A phenylalanine in a Ser-Pro-Phe loop is the landmark of the site examined here on FliW, a flagellar assembly factor from Jeotgalibacillus. The binder is a 93-residue miniprotein. All structures and outcomes are computed, not measured, with each variant judged by how convincing its modelled interface is.

Target sequence: MQTKYHGEIELDKISIITFDEGIPGFPNHKSFVLLPIEQDIAFSVLQSTDEPGIAFIIVNPFDFKPDYEVDIPDHVVAALEIERPDQVEIFTILTVHSPFENTTANLQAPVVVNIIKRKAKQLIINDSSYTPKHSIFKPKHLPVQEGK

Starting binder: MSEKKKEIRKEAKELLKLLGLENYRNFLIPVKDEETGESILEVKDIPGLSEKAQYLLIAVVYFKDYPMTKEEEELVKEFKELKKKVEEKLKNQ

Folding the sequences together gives this model.
């Protein structure tokens, strides 16, 4: 299988994650794999098995926002076959910017994964306090006025 | 991927190996910002690199084909300079 960031990989050792409704903007892409970018890094890639150019860089949001909250609606709990909290892993999609310190995470639209049943869905959180472009780094000396 | 970007990435990986920083937990540390109270990731201070060069080091090592700005391209010299200094230190051991 060809991938965006990992070249050619063999699927026989990688469990597929099913998005029964796809991902918003990509409704026909229902089969993905989770690939680490490098050993021992917090960032991973959610790679479509059907299209090499469709891949999302993801991070566990609790690594940079420990007070992040996700209310999983009951219909999503049922659809993902979630039976216990330890089956659930939460990711957010990164937008990698140049310069790198401007990289953002979409806190409005977490990806919820049942790591046992291998089913996932991207949620939309209607909480106005979360943003689709949350900065994950804060430069120590960045002037506030220059980004306007 | 261009040959220039491949060479920069290779040099950045070699620098991290020489510094003993191959594990991301050694240079990306969750902290609380004292001014805002928000939890953020802080880049570990690496003597010999500017703050922006430290962010760039992460970007080129971990994100294949990372598109550098012109400003970031100028920071690559800091990787080369620090790598030379560390290599000289190791030769004197």
């Amino acid at each position: 299988m060809q991938t965006k960031y990992h070249g050619e990989i063999e699927l026989d050792k990688i469990s597929i994650i099913t998005f029964d409704e796809g991902i918003p903007g990509f409704p026909n892409h229902k089969s993905f794999v989770l690939l680490p970018i490098e050993q021992d890094i917090a960032f991973s890639v959610l790679q479509s098995t059907d299209e090499p150019g469709i891949a999302f860089i993801i991070v566990n949001p609790f690594d940079f926002k420990p007070d992040y909250e996700v209310d999983i609606p009951d219909h999503v709990v049922a659809a993902l076959e979630i039976e216990r909290p330890d089956q659930v892993e939460i990711f957010t999609i990164l937008t990698v910017h140049s310069p790198f310190e401007n990289t953002t995470a979409n806190l409005q639209a977490p990806v919820v994964v049942n790591i046992i049943k291998r089913k996932a869905k991207q949620l939309i959180i209607n909480d106005s306090s979360y943003t689709p472009k949350h900065s994950i780094f804060k430069p120590k000396h960045l002037p506030v006025q220059e980004g306007k | 991927m261009s040959e220039k970007k491949k060479e920069i990435r290779k040099e950045a990986k070699e620098l991290l190996k020489l510094l003993g920083l191959e594990n991301y937990r050694n240079f990306l540390i969750p902290v609380k910002d004292e001014e805002t109270g928000e939890s953020i990731l802080e880049v570990k201070d690496i003597p010999g690199l500017s703050e922006k060069a430290q962010y760039l080091l992460i970007a080129v090592v971990y994100f294949k084909d990372y598109p550098m700005t012109k400003e970031e391209e100028e920071l690559v010299k800091e990787f080369k300079e620090l790598k030379k200094k560390v290599e000289e230190k190791l030769k004197n051991q």

The starting design has no reliable pose on FliW. Each variant is built on, and compared with, the best design so far, called the current lead.

## Variant 1

Asp33Pro with Phe63Ile gives a poorer predicted binder. Proline removes a backbone NH from the first strand, and isoleucine replaces an aromatic ring in a loop. Neither design docks convincingly, so contacts cannot explain the difference.

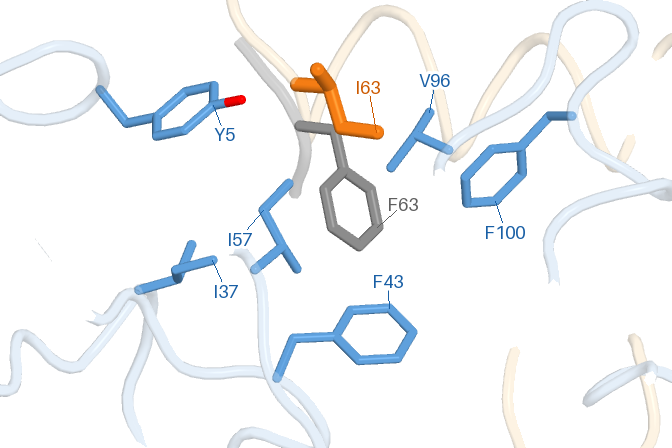
Phe63Ile near target Ile37, Phe43 and Phe100, with the old side chain gray, the new one orange and target residues blue. These views use one predicted model apiece and draw its polar contacts as dashes; the text follows the consensus of the predictions, so the two can differ.

## Variant 2

Ile40Gly and Lys80Glu together are predicted to boost binding greatly, and this variant becomes the current lead. A defined pose appears, in which Gly40, on the second strand, forms a backbone hydrogen bond with target Phe64. Glu80, in the third helix, makes no lasting contact. Removing the branched side chain may let the backbones approach, although neither mutation is tested alone.

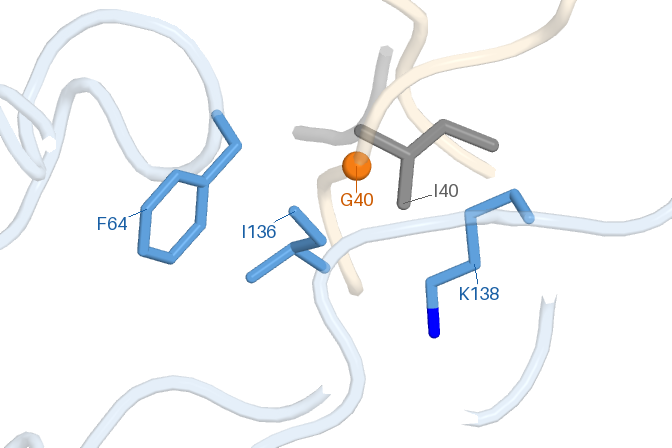
Ile40Gly with target Phe64, Ile136 and Lys138.

## Variant 3

The variant carrying Val43Trp and Phe63Lys is a far poorer predicted binder, with no dependable pose. In the current lead, Val43 hydrogen-bonds through its backbone to target Lys140, while Phe63 nestles against target Ile37, Phe43, Ile57, Val96 and Phe100. A charged lysine probably suits that hydrophobic pocket badly, and tryptophan may crowd the strand.

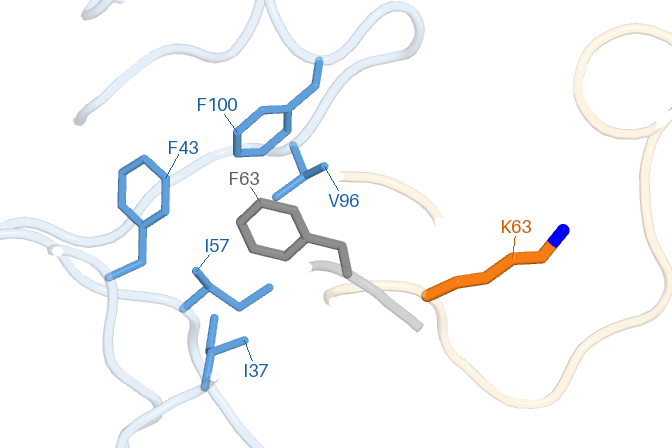
Phe63Lys among target Ile37, Phe43, Ile57, Val96 and Phe100.

## Variant 4

Combining Lys13Asn, Glu38Arg, Gly40Met and Phe63Glu is predicted to diminish binding sharply, and the pose becomes uncertain. The mutations remove the partners for two salt bridges, from binder Lys13 to target Glu38 and from binder Glu38 to target Lys138. They also return bulk to position 40 and put a charge at the pocket-filling position 63. Any of these could be responsible.

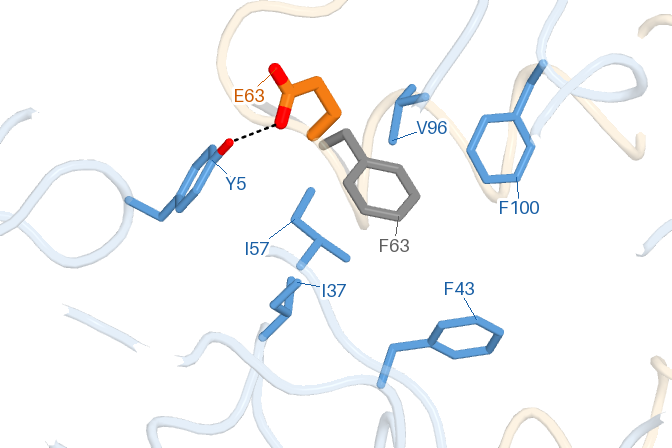
Phe63Glu with target Ile37, Phe43, Ile57 and Phe100.

## Variant 5

Glu51Leu plus Thr69Leu yields a much poorer predicted binder. Glu51, in the second helix, lies against target Pro139 and Lys140 and hydrogen-bonds to the latter's backbone. Leucine cannot make that bond and loses steady contact. Loop residue Thr69 rests on target Ser98 and Pro99, whereas Leu69 only grazes Ser98. Hydrogen bonds from binder Gln54 and Tyr66 also disappear, suggesting that these positions need polarity more than hydrophobic bulk.

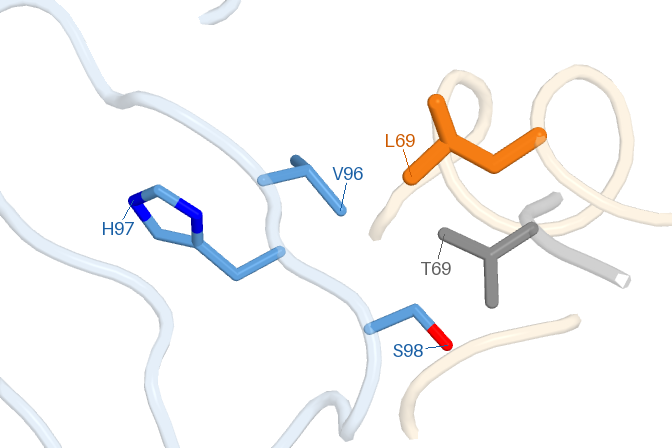
Thr69Leu near target Val96, His97 and Ser98, with the old binder laid onto the new pose.

## Variant 6

Predicted binding is diminished by Ile58Leu and Tyr66Phe. Either residue at position 58 contacts target Phe100, and Phe66 keeps the ring's packing against target Val96, Ser98 and Phe100. Without the hydroxyl, however, hydrogen bonds to target Ser98 and the backbones of His97 and Phe100 are gone. This is the likelier cause, though binder Gln54 also loses its bond to target Lys140.

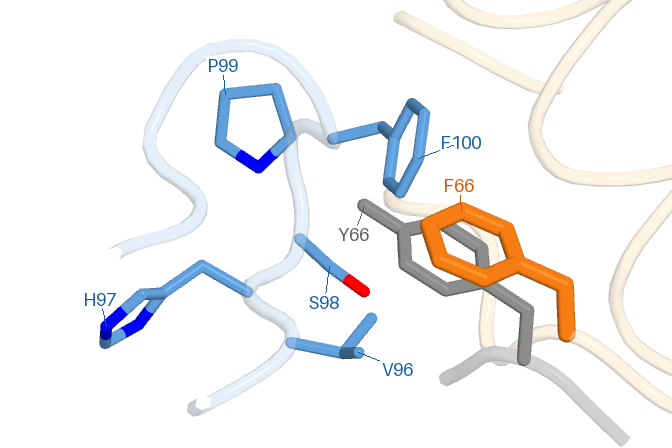
Tyr66Phe beside the target loop from Val96 to Phe100.

## Variant 7

With Pro67Glu and Thr69Ser, the design is a better predicted binder and takes over as the current lead. Both mutations lie in the binder loop facing target Ser98. Glu67 keeps the backbone hydrogen bond to that residue, and Ser69 still touches it but leaves Pro99. New packing appears elsewhere, with binder Ser39 on target Pro66, Tyr62 on target Ile37 and Lys64 on target Tyr5. A more flexible loop may let the binder settle more closely.

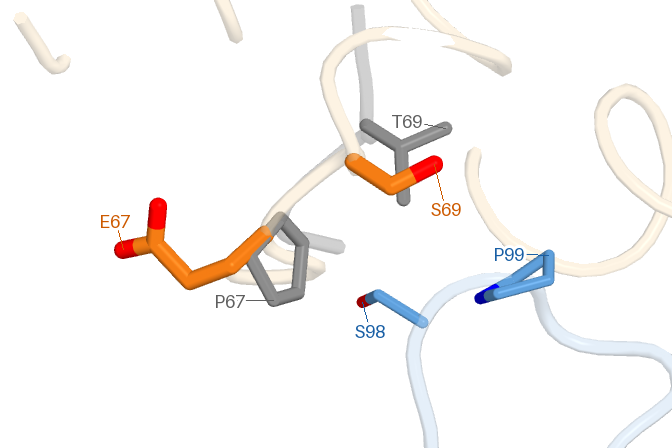
Thr69Ser and Pro67Glu with target Ser98 and Pro99.

## Variant 8

Glu42Lys paired with Ser69Ala is predicted to diminish binding severely. No reliable pose remains. Glu42, on the second strand, only brushes target Lys138, Pro139 and Lys140, while Ser69 rests on target Ser98. Charge repulsion or the missing hydroxyl could matter, but such light contacts do not readily explain so large a loss.

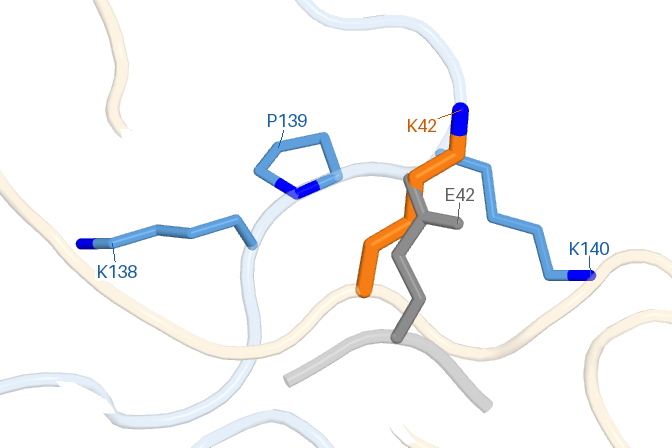
Glu42Lys near target Lys138, Pro139 and Lys140.

## Variant 9

Introducing Tyr55Ala and Tyr66Gly makes a far poorer predicted binder that no longer docks clearly. Tyr55, in the second helix, spans target Phe100, Glu101 and Phe137, and Tyr66 both covers and hydrogen-bonds to the target's Ser98 loop. The small replacements presumably leave both surfaces unfilled.

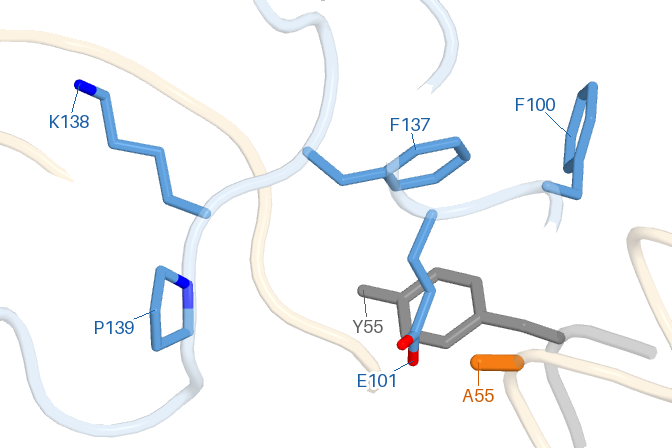
Tyr55Ala with target Phe100, Glu101 and Phe137.

## Variant 10

Tyr24Ser and Leu41Ser are predicted to diminish binding substantially. Loop position 24 goes from no steady contact to grazing target Asp40. On the second strand, Leu41 packs against target Phe64 and Phe137 and pairs its backbone with Ile136 and Lys138. Serine keeps the pairing and adds a hydrogen bond to Ile136, but loses Phe137. Binder Val43 picks up that ring while losing its bond to target Lys140, and binder Ser39 and Ser69 lose their packing. The added bond apparently cannot replace leucine's hydrophobic reach.

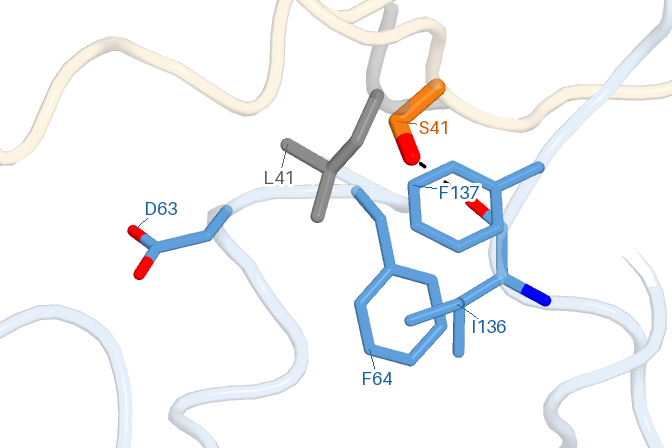
Leu41Ser with target Phe64, Ile136 and Phe137.

## Variant 11

A much poorer predicted binder results from Ser39Asp, Tyr55Lys, Lys64Ile and Glu67Ile. The pose is unresolved, leaving no support for the former contacts of Ser39 with target Pro66, Lys64 with target Tyr5 or Glu67 with target Ser98. Lysine is a plausible misfit where Tyr55 met two target phenylalanines, but its share of the loss cannot be separated.

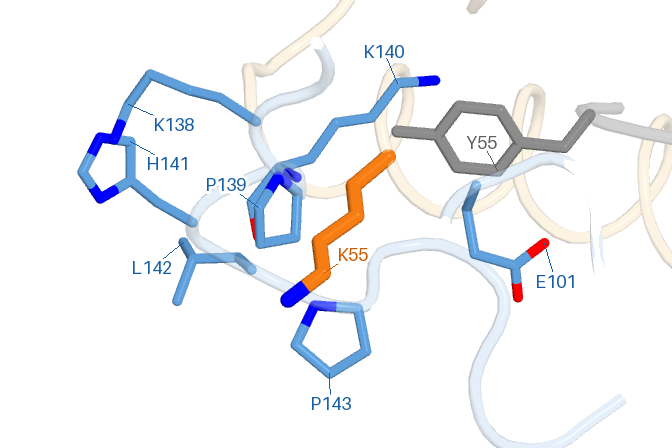
Tyr55Lys near target Glu101, Lys138 and Lys140, with the variant laid onto the earlier design's pose.

## Variant 12

Together, Leu41Glu and Glu51Ser are predicted to diminish binding markedly. Glu41 keeps the backbone pairing and the contact with target Phe64, but trades Phe137 for the like-charged target Asp63. Ser51 seems too short to reproduce the hydrogen bond to target Lys140 and scarcely reaches it. Binder Leu28 and Ser39 also lose their packing against target Phe43 and Pro66, respectively.

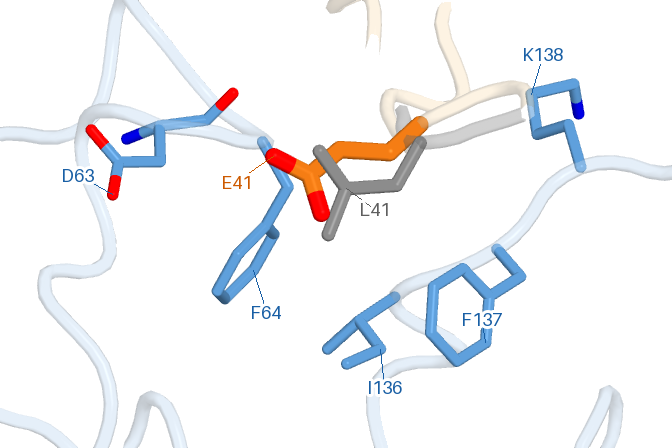
Leu41Glu with target Asp63, Phe64 and Phe137.

## Variant 13

The set Glu42Arg, Asp65Asn, Met68Leu and Leu90Glu is predicted to boost binding and is carried forward as the current lead. Arg42 lies along target Lys138, Pro139 and Lys140 and hydrogen-bonds to the Lys138 backbone, where glutamate made only glancing contact. Positions 65 and 68 remain marginal, and position 90 has no steady contact. The gain comes despite lost contacts from binder Val31 to target Lys138 and from Val43 and Asp45 to target Lys140.

Arginine is the likeliest contributor, though it is not isolated. Since lysine here accompanies a loss in variant 8, the guanidinium group's reach and hydrogen bonding may matter more than charge.

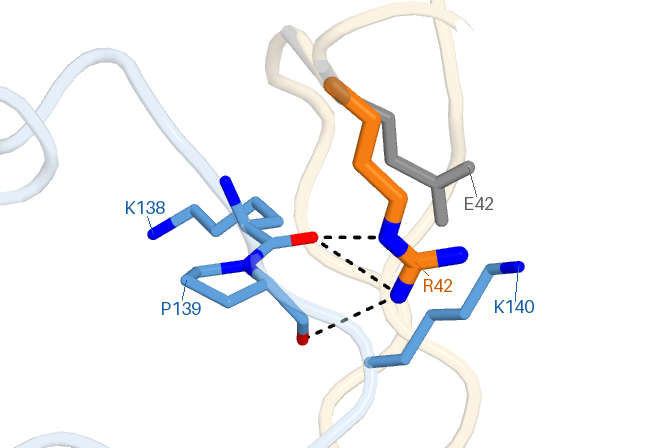
Glu42Arg with target Lys138, Pro139 and Lys140.

## Variant 14

Arg25Ala, Leu28Gly, Ala59Ser and Glu72Asn produce a far poorer predicted binder without a settled pose. In the current lead, Arg25 hydrogen-bonds to the target Gln39 backbone, Leu28 contacts target Phe43 and Phe137, and Ala59 sits against target Phe100. Glu72, in the third helix, bonds to the Phe100 backbone. Shortening three side chains and adding polarity beside an aromatic ring probably weakens several contacts at once.

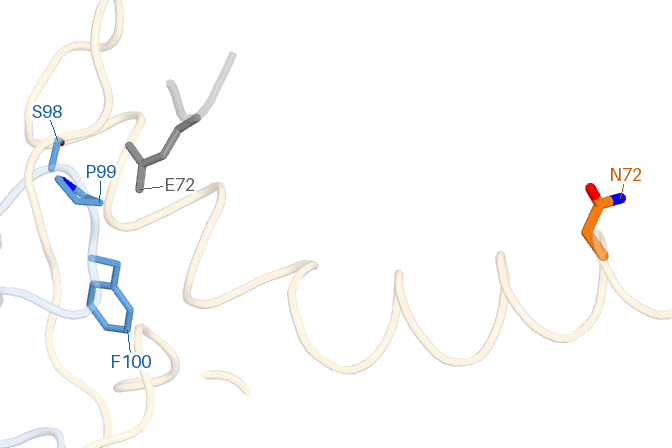
Glu72Asn near target Ser98, Pro99 and Phe100, with the variant laid onto the earlier design's pose.

## Variant 15

Tyr62Pro with Asn65Pro is predicted to diminish binding drastically, and no clear pose survives. Tyr62 packs against target Ile37 from the end of the second helix, while Asn65 only skims target Lys4. Beyond removing a ring, the prolines may distort the backbone that presents binder Phe63 and Tyr66.

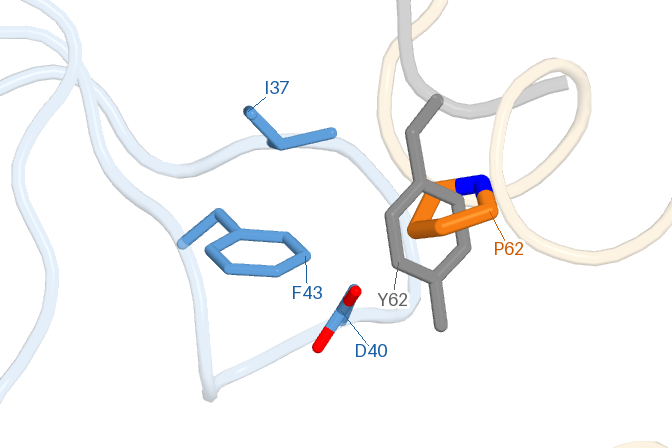
Tyr62Pro with target Ile37, Asp40 and Phe43.

## Variant 16

The pair Leu41Ala and Glu72Gln gives a much poorer predicted binder. Like serine and glutamate, Ala41 keeps the backbone pairing but loses target Phe137. Gln72 removes a like-charge approach to target Glu101, yet swaps the hydrogen bond to the Phe100 backbone for one to Ser98. Binder Ile29 and Pro30 gain contacts, including with the target's tail, while Asp33, Arg42 and Glu51 lose some at target Lys138 and Pro139. The recurring loss of Phe137 points to position 41 without proving it responsible.

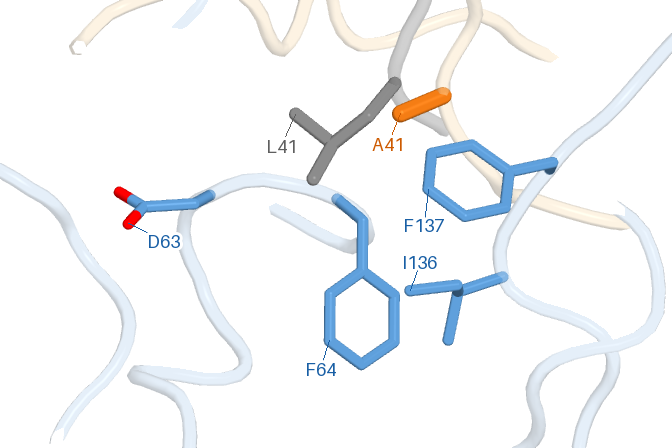
Leu41Ala with target Phe64, Ile136 and Phe137.

## The resulting design

The best design overall is variant 13, which combines its own mutations with those of variants 2 and 7. It has a confidently modelled interface and is a far better predicted binder than the start.

Final binder: MSEKKKEIRKEAKELLKLLGLENYRNFLIPVKDEETGESGLRVKDIPGLSEKAQYLLIAVVYFKNYELSKEEEELVKEFEELKKKVEEKEKNQ

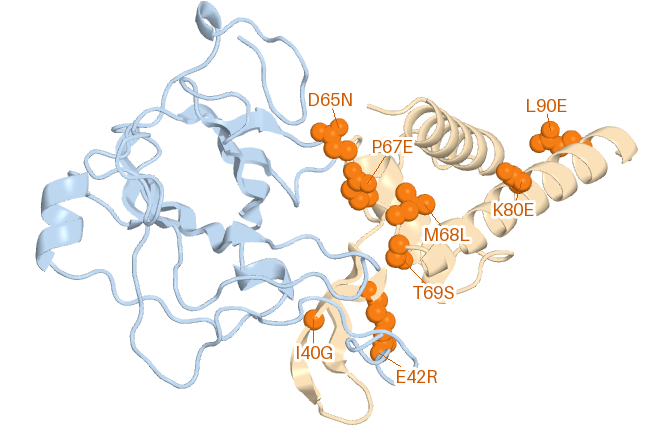
The final complex, with the target pale blue, the binder pale orange and side chains that differ from the start as orange spheres.

## What FliW asks of a binder

The predictions favor a binder strand that pairs backbone to backbone with target Phe64, Ile136 and Lys138. On that strand they prefer glycine at 40, leucine at 41 to reach both target Phe64 and Phe137, and arginine at 42. Binder Glu38 and Glu51 supply polar partners for target Lys138 and Lys140.

They also favor hydrophobic cover around target Phe100 and Phe137. Binder Phe63 fills the pocket lined by target Ile37, Phe43, Ile57, Val96 and Phe100, supported by binder Leu28, Tyr55, Ala59 and Tyr62. The target's Ser98 loop is best met by tyrosine at 66, a small hydroxyl-bearing residue at 69 and glutamate at 72.

Because every variant combines mutations, these preferences remain inferences. The predictions argue against charge at binder position 63, bulk at 40, small or charged residues at 41 and 55, loss of the glutamate at 51 or the hydroxyl at 66, and prolines at 62 and 65.